Target, an ArnR1-like winged helix-turn-helix domain-containing protein: MDKQKVIIYQGRTSPFSPTCIEIMDYFLSYPDLYHTAMTVSLYLEKSSDSVKNCMNLLLKNSYLTKKLDSGHVYFITKENMEFWATDFKNHILNQHEIEKAKFS

Starting nanobody binder, with residues numbered sequentially along the chain: QVQLVESGGGLVQAGGSLRLSCAASGSIRSFNYMGWYRQAPGKERELVAAILIDGRLVYADSVKGRFTISRDNAKNTVYLQMNSLKPEDTAVYYCNFEGPGTRSSGRLPGDYWGKGTPVTVSS

Here is the predicted structure of the unmutated complex.
Amino acid sequence: MDKQKVIIYQGRTSPFSPTCIEIMDYFLSYPDLYHTAMTVSLYLEKSSDSVKNCMNLLLKNSYLTKKLDSGHVYFITKENMEFWATDFKNHILNQHEIEKAKFS
Amino acid sequence: QVQLVESGGGLVQAGGSLRLSCAASGSIRSFNYMGWYRQAPGKERELVAAILIDGRLVYADSVKGRFTISRDNAKNTVYLQMNSLKPEDTAVYYCNFEGPGTRSSGRLPGDYWGKGTPVTVSS
Repeated sequence: MDKQKVIIYQGRTSPFSPTCIEIMDYFLSYPDLYHTAMTVSLYLEKSSDSVKNCMNLLLKNSYLTKKLDSGHVYFITKENMEFWATDFKNHILNQHEIEKAKFS
Repeated sequence: QVQLVESGGGLVQAGGSLRLSCAASGSIRSFNYMGWYRQAPGKERELVAAILIDGRLVYADSVKGRFTISRDNAKNTVYLQMNSLKPEDTAVYYCNFEGPGTRSSGRLPGDYWGKGTPVTVSS
């Protein structure tokens, strides 16, 4: 069994918030598309500000990529997908370890 | 290039109905979304209704149960059926399409707007 580090995220700065996870699910569903914050906001039925904040956090963590010469479009690369898959798995395992600690 | 032409706006009494149409010229076979926005004097433009890439329909809370968005794929036209109209629905209504951009094609998303059609609902 792999040992997992227990990680406690501080509120709205986590790249694993419900909104960030929904955004990643959307990008993973349409990996060939360029996306805008407007399109993501419509798809998720969430505010533009909330979506922009999450998308910028996902960008900072290398889970998404921004097209440098356009300024306003985002996309997901194979490398982004691999980083996300690894770190999201570790996040899930970390949450499980936190729940076990509550009951031991 | 895609041009969008709205029609069906006008003056109507409260409680009445209008049907807006948005016909696209040129090739618009796929989309990220298509729908309707409105802007009342002194207010920001707001979403009214949209058809999303997965086929889901989205409505602003203020119009749910009164407005219906639909599409005629053969005519490449989007409709907004507006029932039980209220004075608060008074605005210029804009048709909006976003064409997809893809990494494989290198094409950026295209954002297309109509010129708008005024709707006035009198009390």

Every structure and outcome here is a computer prediction, and none has been measured.

## Step 1: position 100

The first swap, p.Pro100Leu, replaces a CDR3 proline that only grazes the target's Leu33. Set against the target, the variant shows essentially no change in predicted affinity, so the parent sequence stays.

Leucine rests against Leu33, and the binder's Glu98 gains a hydrogen bond to target Thr36. However, binder residues Ile53 and Asp54 stop packing against target Tyr43, and these changes may cancel out.

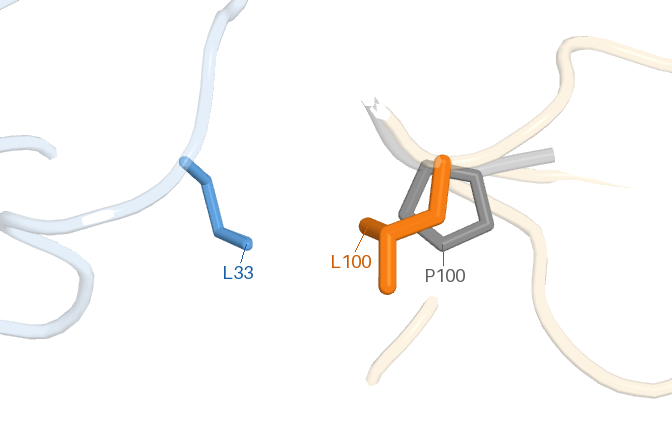
The p.Pro100Leu swap beside target Leu33, with the old side chain gray, the new one orange and target residues blue. Throughout, dashed lines are the polar contacts of just the one model drawn; the text counts only contacts that most of the models share.

## Step 2: position 108

In CDR3, p.Leu108Phe replaces a leucine lying against the target's Tyr34 and Lys67. The variant is predicted to underperform the parent sequence and is dropped.

Phenylalanine keeps both contacts and reaches target Val73, while binder Glu98 again bonds to target Thr36. These added contacts do not explain the loss, though a rigid ring may fit this loop surface less comfortably than leucine.

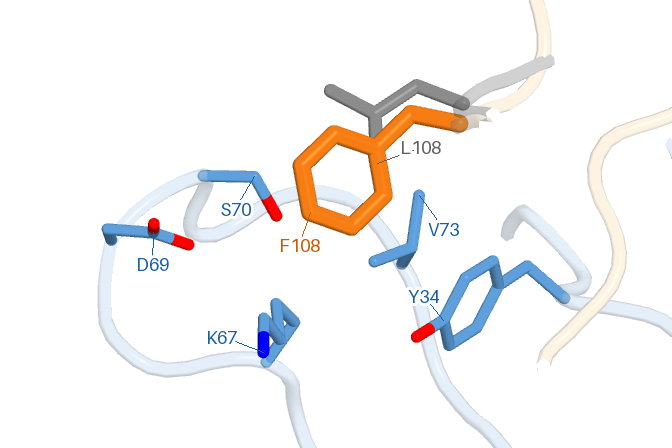
The p.Leu108Phe swap with target Tyr34, Lys67, Asp69, Ser70 and Val73.

## Step 3: positions 54, 56 and 58

This step combines p.Asp54Thr, p.Arg56Tyr and p.Val58Ile in CDR2. Asp54 touches and hydrogen-bonds to the target's Tyr43. Arg56 bonds to that tyrosine's backbone and forms a salt bridge with target Glu45, which Val58 also contacts. Once the swaps are made, the modelled interaction is severely undermined, and the parent sequence is kept.

The variant cannot be placed on the target reliably, so its contacts are unknown. Tyrosine cannot replace arginine's positive charge, which may matter, but the three effects cannot be separated.

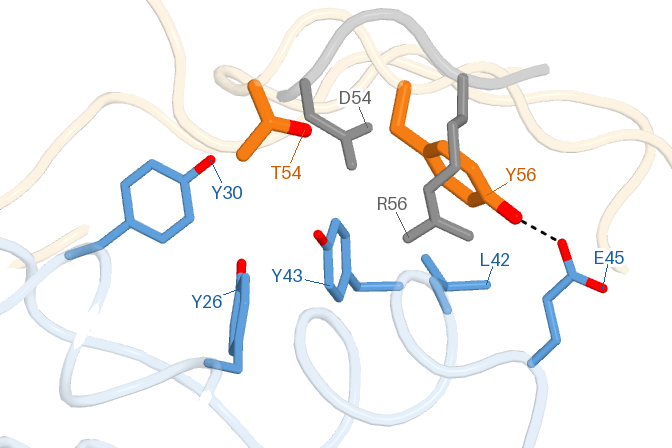
The p.Arg56Tyr and p.Asp54Thr swaps with target Tyr26, Tyr30, Leu42, Tyr43 and Glu45.

## Step 4: position 52

The CDR2 swap p.Leu52Val shortens a side chain that sits against Leu42 and Tyr43 on a target helix. It probably leaves the binder holding the target more tightly, by prediction, and the variant becomes the parent sequence.

Valine keeps both partners, so the contacts alone do not explain the gain. It may cover the same hydrophobic patch with less crowding, and its branching near the backbone generally suits a beta strand.

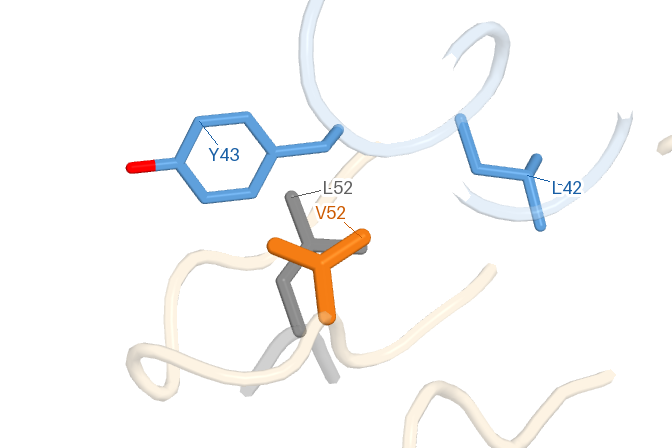
The p.Leu52Val swap beside target Leu42 and Tyr43.

## Step 5: positions 58, 103 and 106

Here p.Val58Ile joins two CDR3 swaps, p.Arg103Asn and p.Gly106Phe. Val58 touches target Glu45, and Gly106 brushes target Tyr34. Arg103 lies against the target's Tyr34, Phe75 and Thr77 and hydrogen-bonds to the backbones of Asp32 and Ile76. The model estimates that the set greatly diminishes binding, so it is discarded.

Ile58 keeps its Glu45 contact, and Phe106 finds no lasting partner. Asn103 retains the Asp32 bond and both touches and bonds to Tyr34, but loses Phe75, Ile76 and Thr77. Arginine's lost reach is a plausible cause, although a bulky replacement for Gly106 could also strain the loop.

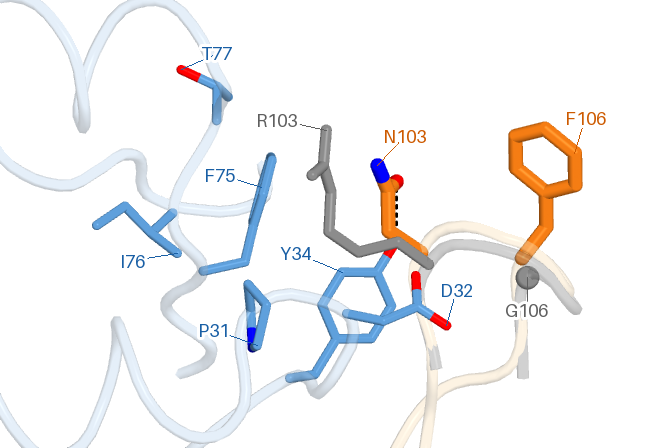
The p.Arg103Asn and p.Gly106Phe swaps with target Pro31, Asp32, Tyr34, Phe75, Ile76 and Thr77.

## Step 6: position 31

In CDR1, p.Phe31Tyr adds a hydroxyl to a ring that has no consistent contact with the target. Predicted affinity is about the same, and the parent sequence keeps phenylalanine.

Tyrosine finds no regular partner either, which probably explains why it makes so little difference in this pose.

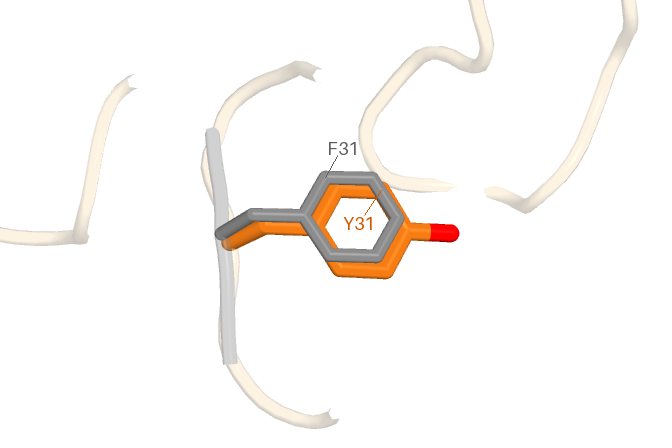
The p.Phe31Tyr swap, with no target residue near enough to be drawn.

## Step 7: positions 100, 108 and 109

CDR3 receives p.Pro100Arg, p.Leu108His and p.Pro109Asp together. On the target, Pro100 skims Leu33, Leu108 touches Tyr34 and Lys67, and Pro109 rests on Tyr34. This set is predicted to fall far behind the parent sequence and is not kept.

Arg100 contacts Leu33, and binder Asn32 gains a bond to the Tyr34 backbone. His108 keeps Tyr34, trades Lys67 for Val73 and bonds through its backbone to target Asp69, while Asp109 loses steady contact. Making the hydrophobic pair beside Tyr34 polar may be costly, as may losing proline's rigidity, but no single swap can be blamed.

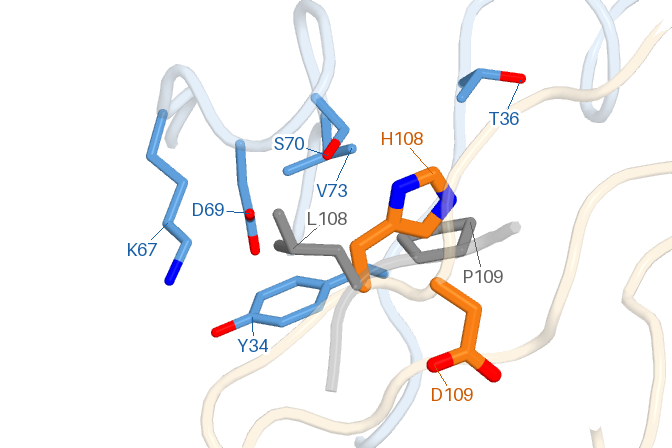
The p.Leu108His and p.Pro109Asp swaps with target Tyr34, Thr36, Lys67, Asp69, Ser70 and Val73.

## Step 8: positions 52, 58 and 108

The swaps are p.Val52Leu, p.Val58Ile and p.Leu108Pro. The outgoing residues touch the target's Leu42 and Tyr43, its Glu45, and its Tyr34 and Lys67, respectively. With all three in place, the computed interaction is much weaker, so the parent sequence stands.

Leu52 keeps the same partners and Ile58 adds Leu42, but Pro108 loses Lys67 and hardly reaches Tyr34. Undoing step 4 probably accounts for some of the loss, and proline's short reach and restricted backbone may add to it.

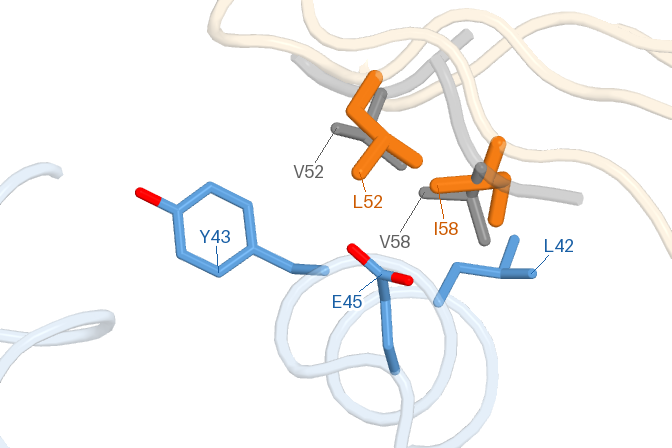
The p.Val52Leu and p.Val58Ile swaps with target Leu42, Tyr43 and Glu45.

## Step 9: position 101

The swap p.Gly101Leu adds a side chain where the CDR3 backbone hydrogen-bonds to the backbone of target Tyr34. The variant is expected to bind far less tightly and is set aside.

That bond survives, but its surroundings shift. Binder Ser104 loses its backbone bond to target Asp32, and binder Glu98 loses its bond to target Thr39. The binder's Tyr33 leaves target Met38, which Glu98 now touches. New bonds from binder Tyr33 and Arg103 to target Tyr26 and Pro31, respectively, apparently do not compensate. Glycine's small size or flexibility probably lets this loop seat properly.

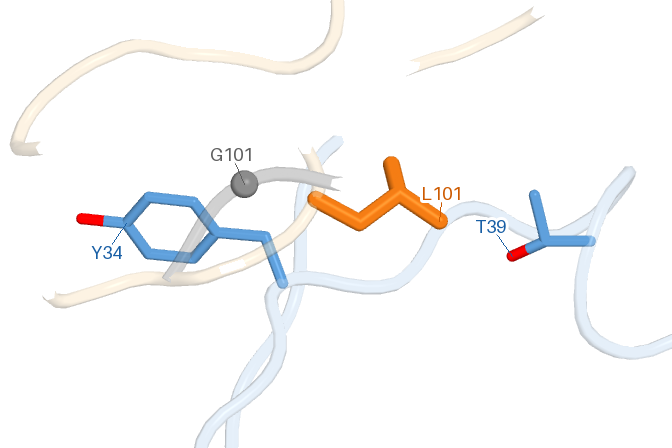
The p.Gly101Leu swap with target Tyr34 and Thr39.

## Step 10: position 100

Now p.Pro100Leu is tried with Val52 present, the proline still only grazing target Leu33. The model estimates that binding hardly changes, and the parent sequence remains.

Leucine again makes fuller contact with Leu33, this time without changes elsewhere. That extra hydrophobic contact seems to be worth little by itself.

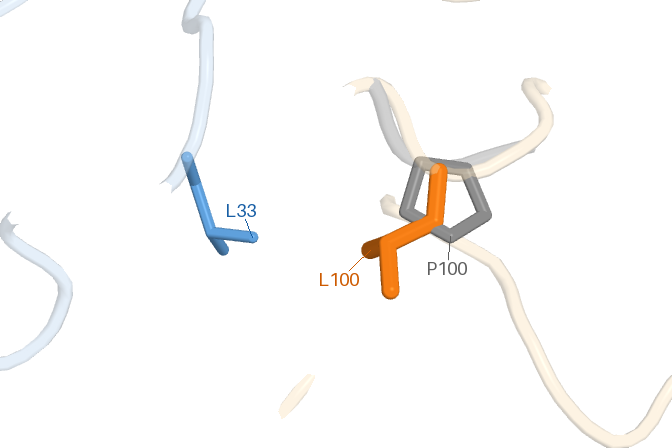
The p.Pro100Leu swap next to target Leu33.

## Step 11: position 98

In CDR3, p.Glu98Gln removes the charge from a residue that hydrogen-bonds to the target's Thr36 and Thr39. The variant shows no clear change in computed affinity and is not adopted.

Glutamine loses both bonds and only brushes target Met38 and Thr39, while binder Pro109 picks up target Val73. The bonds may have offered little net benefit, since burying a charged group means stripping away its water.

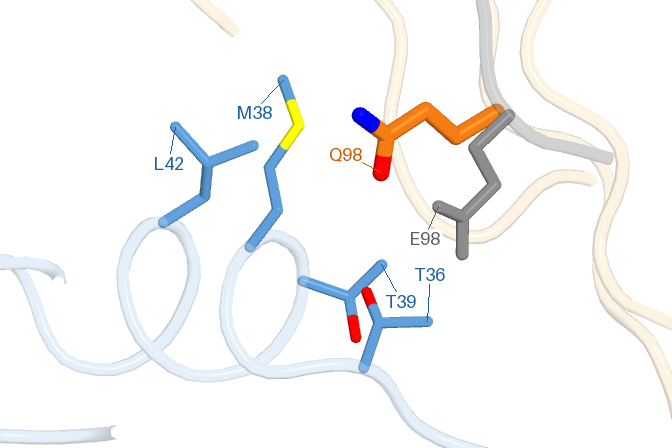
The p.Glu98Gln swap with target Thr36, Met38, Thr39 and Leu42.

## Step 12: positions 33, 98 and 100

This step combines p.Tyr33His in CDR1 with p.Glu98Gln and p.Pro100Leu. On the target, Tyr33 lies against Met38, Thr39 and Leu42, Glu98 bonds to Thr36 and Thr39, and Pro100 skims Leu33. The set is predicted to outperform the parent sequence, and all three swaps carry forward.

His33 gives up Met38, keeps Thr39 and Leu42, and hydrogen-bonds to the Thr39 backbone. Gln98 settles against Met38 and Thr39, Leu100 meets Leu33, and binder Pro109 gains target Thr36 and Val73. Histidine's smaller, polar ring may suit this helix. Although the other swaps were each neutral alone, histidine is untested without them, so the credit belongs to the combination.

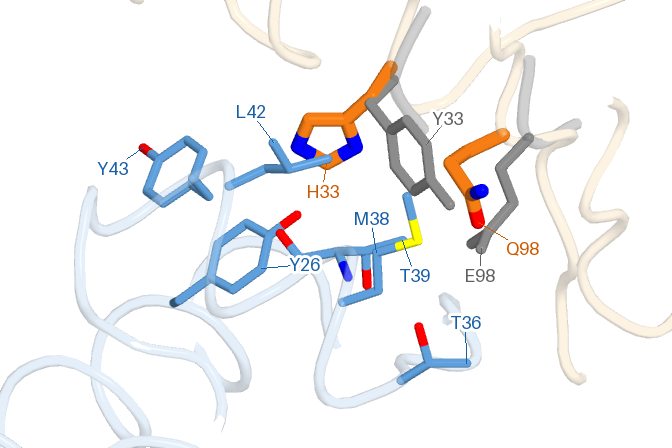
The p.Tyr33His and p.Glu98Gln swaps with target Tyr26, Thr36, Met38, Thr39, Leu42 and Tyr43.

## Step 13: positions 50, 56 and 100

The swaps are p.Ala50Pro and p.Arg56Glu in CDR2, plus p.Leu100Arg. Ala50 lightly touches target Leu42, Arg56 holds the target's Tyr43 backbone and Glu45, and Leu100 contacts target Leu33. Once these are made, the predicted interaction is sharply weakened, and the parent sequence is retained.

No dependable binding pose emerges. Glu56 would put a negative charge opposite Glu45, Pro50 could disrupt its strand, and Arg100 brings charge to a hydrophobic contact. Any of these could contribute.

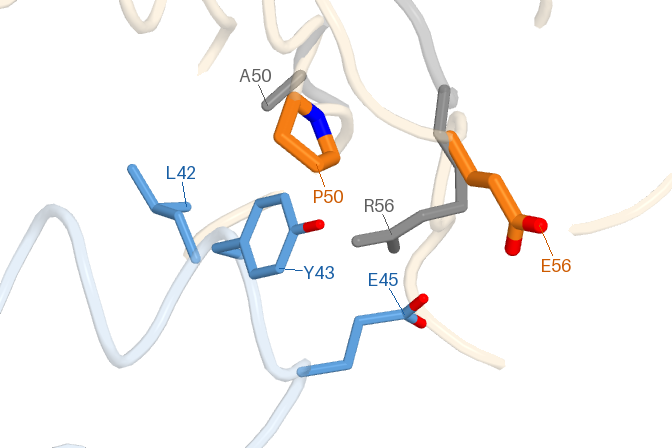
The p.Arg56Glu and p.Ala50Pro swaps near target Leu42, Tyr43 and Glu45, with the variant laid onto the parent sequence's pose.

## Step 14: position 58

Here p.Val58Ile is tested alone, enlarging the valine beside target Glu45. The variant is expected to bind about as tightly as the parent sequence, which keeps valine.

Isoleucine makes the same contact, so the extra carbon appears to be tolerated. This suggests that its companion swaps drove the losses in steps 3, 5 and 8.

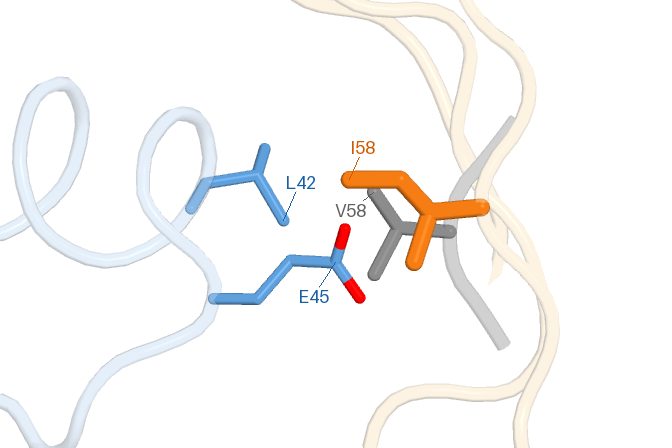
The p.Val58Ile swap with target Leu42 and Glu45.

## Step 15: positions 53, 54 and 101

This set comprises p.Ile53Phe, p.Asp54Val and p.Gly101Ala. Ile53 in CDR2 touches the target's Tyr30 and Tyr43, Asp54 touches and bonds to Tyr43, and Gly101 pairs with the backbone of target Tyr34. The model estimates a steep drop in binding, so the set is dropped.

Phe53 adds target Tyr26, Leu33 and Thr39, and Ala101 keeps the backbone bond while also touching Tyr34. However, Val54 has no stable contact, binder Gln98 leaves target Met38 and Thr39, and binder His33 loses its bond to the Thr39 backbone, bonding to the side chain instead. The lost Tyr43 bond or crowding at 53 or 101 could be responsible.

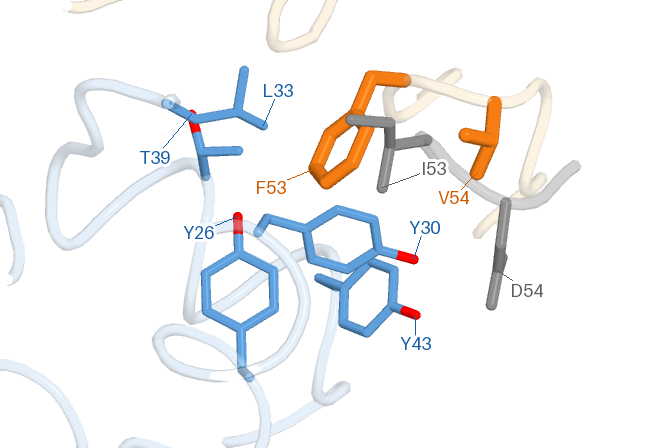
The p.Ile53Phe and p.Asp54Val swaps with target Tyr26, Tyr30, Leu33, Thr39 and Tyr43.

## Step 16: position 31

The swap p.Phe31Tyr returns, now alongside His33, Gln98 and Leu100, with phenylalanine still making no regular target contact. The variant shows a gain in predicted affinity and becomes the parent sequence.

Tyr31 now rests against target Leu33. The binder's His33, Ala50 and Leu100 gain packing with target Tyr43, Leu42 and Thr39, respectively, while binder Asn32 leaves Thr39 and binder Tyr37 leaves target Met38. Because this swap was neutral in step 6, its benefit probably depends on the changes from step 12, perhaps through a small shift in pose.

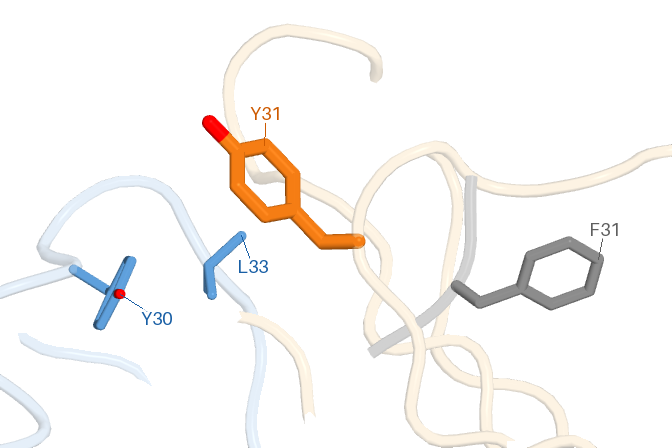
The p.Phe31Tyr swap near target Tyr30 and Leu33, with the old binder laid onto the new pose.

## The resulting design

The best design overall carries p.Phe31Tyr, p.Tyr33His, p.Leu52Val, p.Glu98Gln and p.Pro100Leu. Its interface is modelled with confidence, and it is predicted to bind far better than the starting nanobody.

Final sequence: QVQLVESGGGLVQAGGSLRLSCAASGSIRSYNHMGWYRQAPGKERELVAAIVIDGRLVYADSVKGRFTISRDNAKNTVYLQMNSLKPEDTAVYYCNFQGLGTRSSGRLPGDYWGKGTPVTVSS

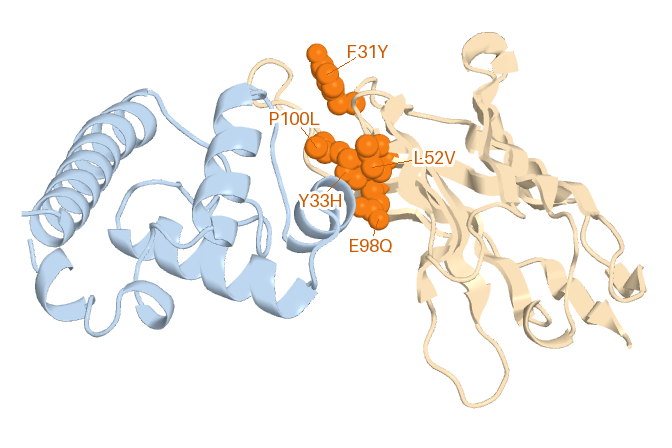
The whole final complex, with the target pale blue, the binder pale orange and side chains that differ from the start shown as orange spheres.

## What this target wants

Along the target's Met38, Thr39, Leu42 and Tyr43, the predictions favor compact side chains: valine at binder position 52, and His33 together with Gln98 and Leu100. In that setting they also favor Tyr31, which joins Leu100 against target Leu33. The binder's Leu47, Ala50, Ile53, Asp111 and Trp113 supply further packing on the target's helices.

At target Tyr43 and Glu45, the favored designs keep a hydrogen-bonding Asp54 and a positive Arg56, although neither was changed alone. Position 58 accepts valine or isoleucine.

Along the target's Asp32 to Tyr34 loop, the predictions favor glycine at binder position 101 and backbone hydrogen bonds from Gly101, Arg103 and Ser104. The long Arg103 also reaches target Phe75 and Ile76, while hydrophobic Leu108 and Pro109 cover Tyr34.

The predictions argue against bulk at 101 and phenylalanine at 108. Less certainly, since the evidence comes from combined swaps, they disfavor shortening Arg103, removing the charges at 54 and 56, or making 108 and 109 polar. Extra contacts alone do not reliably improve predicted binding, and a swap that is neutral in one parent sequence can help in another.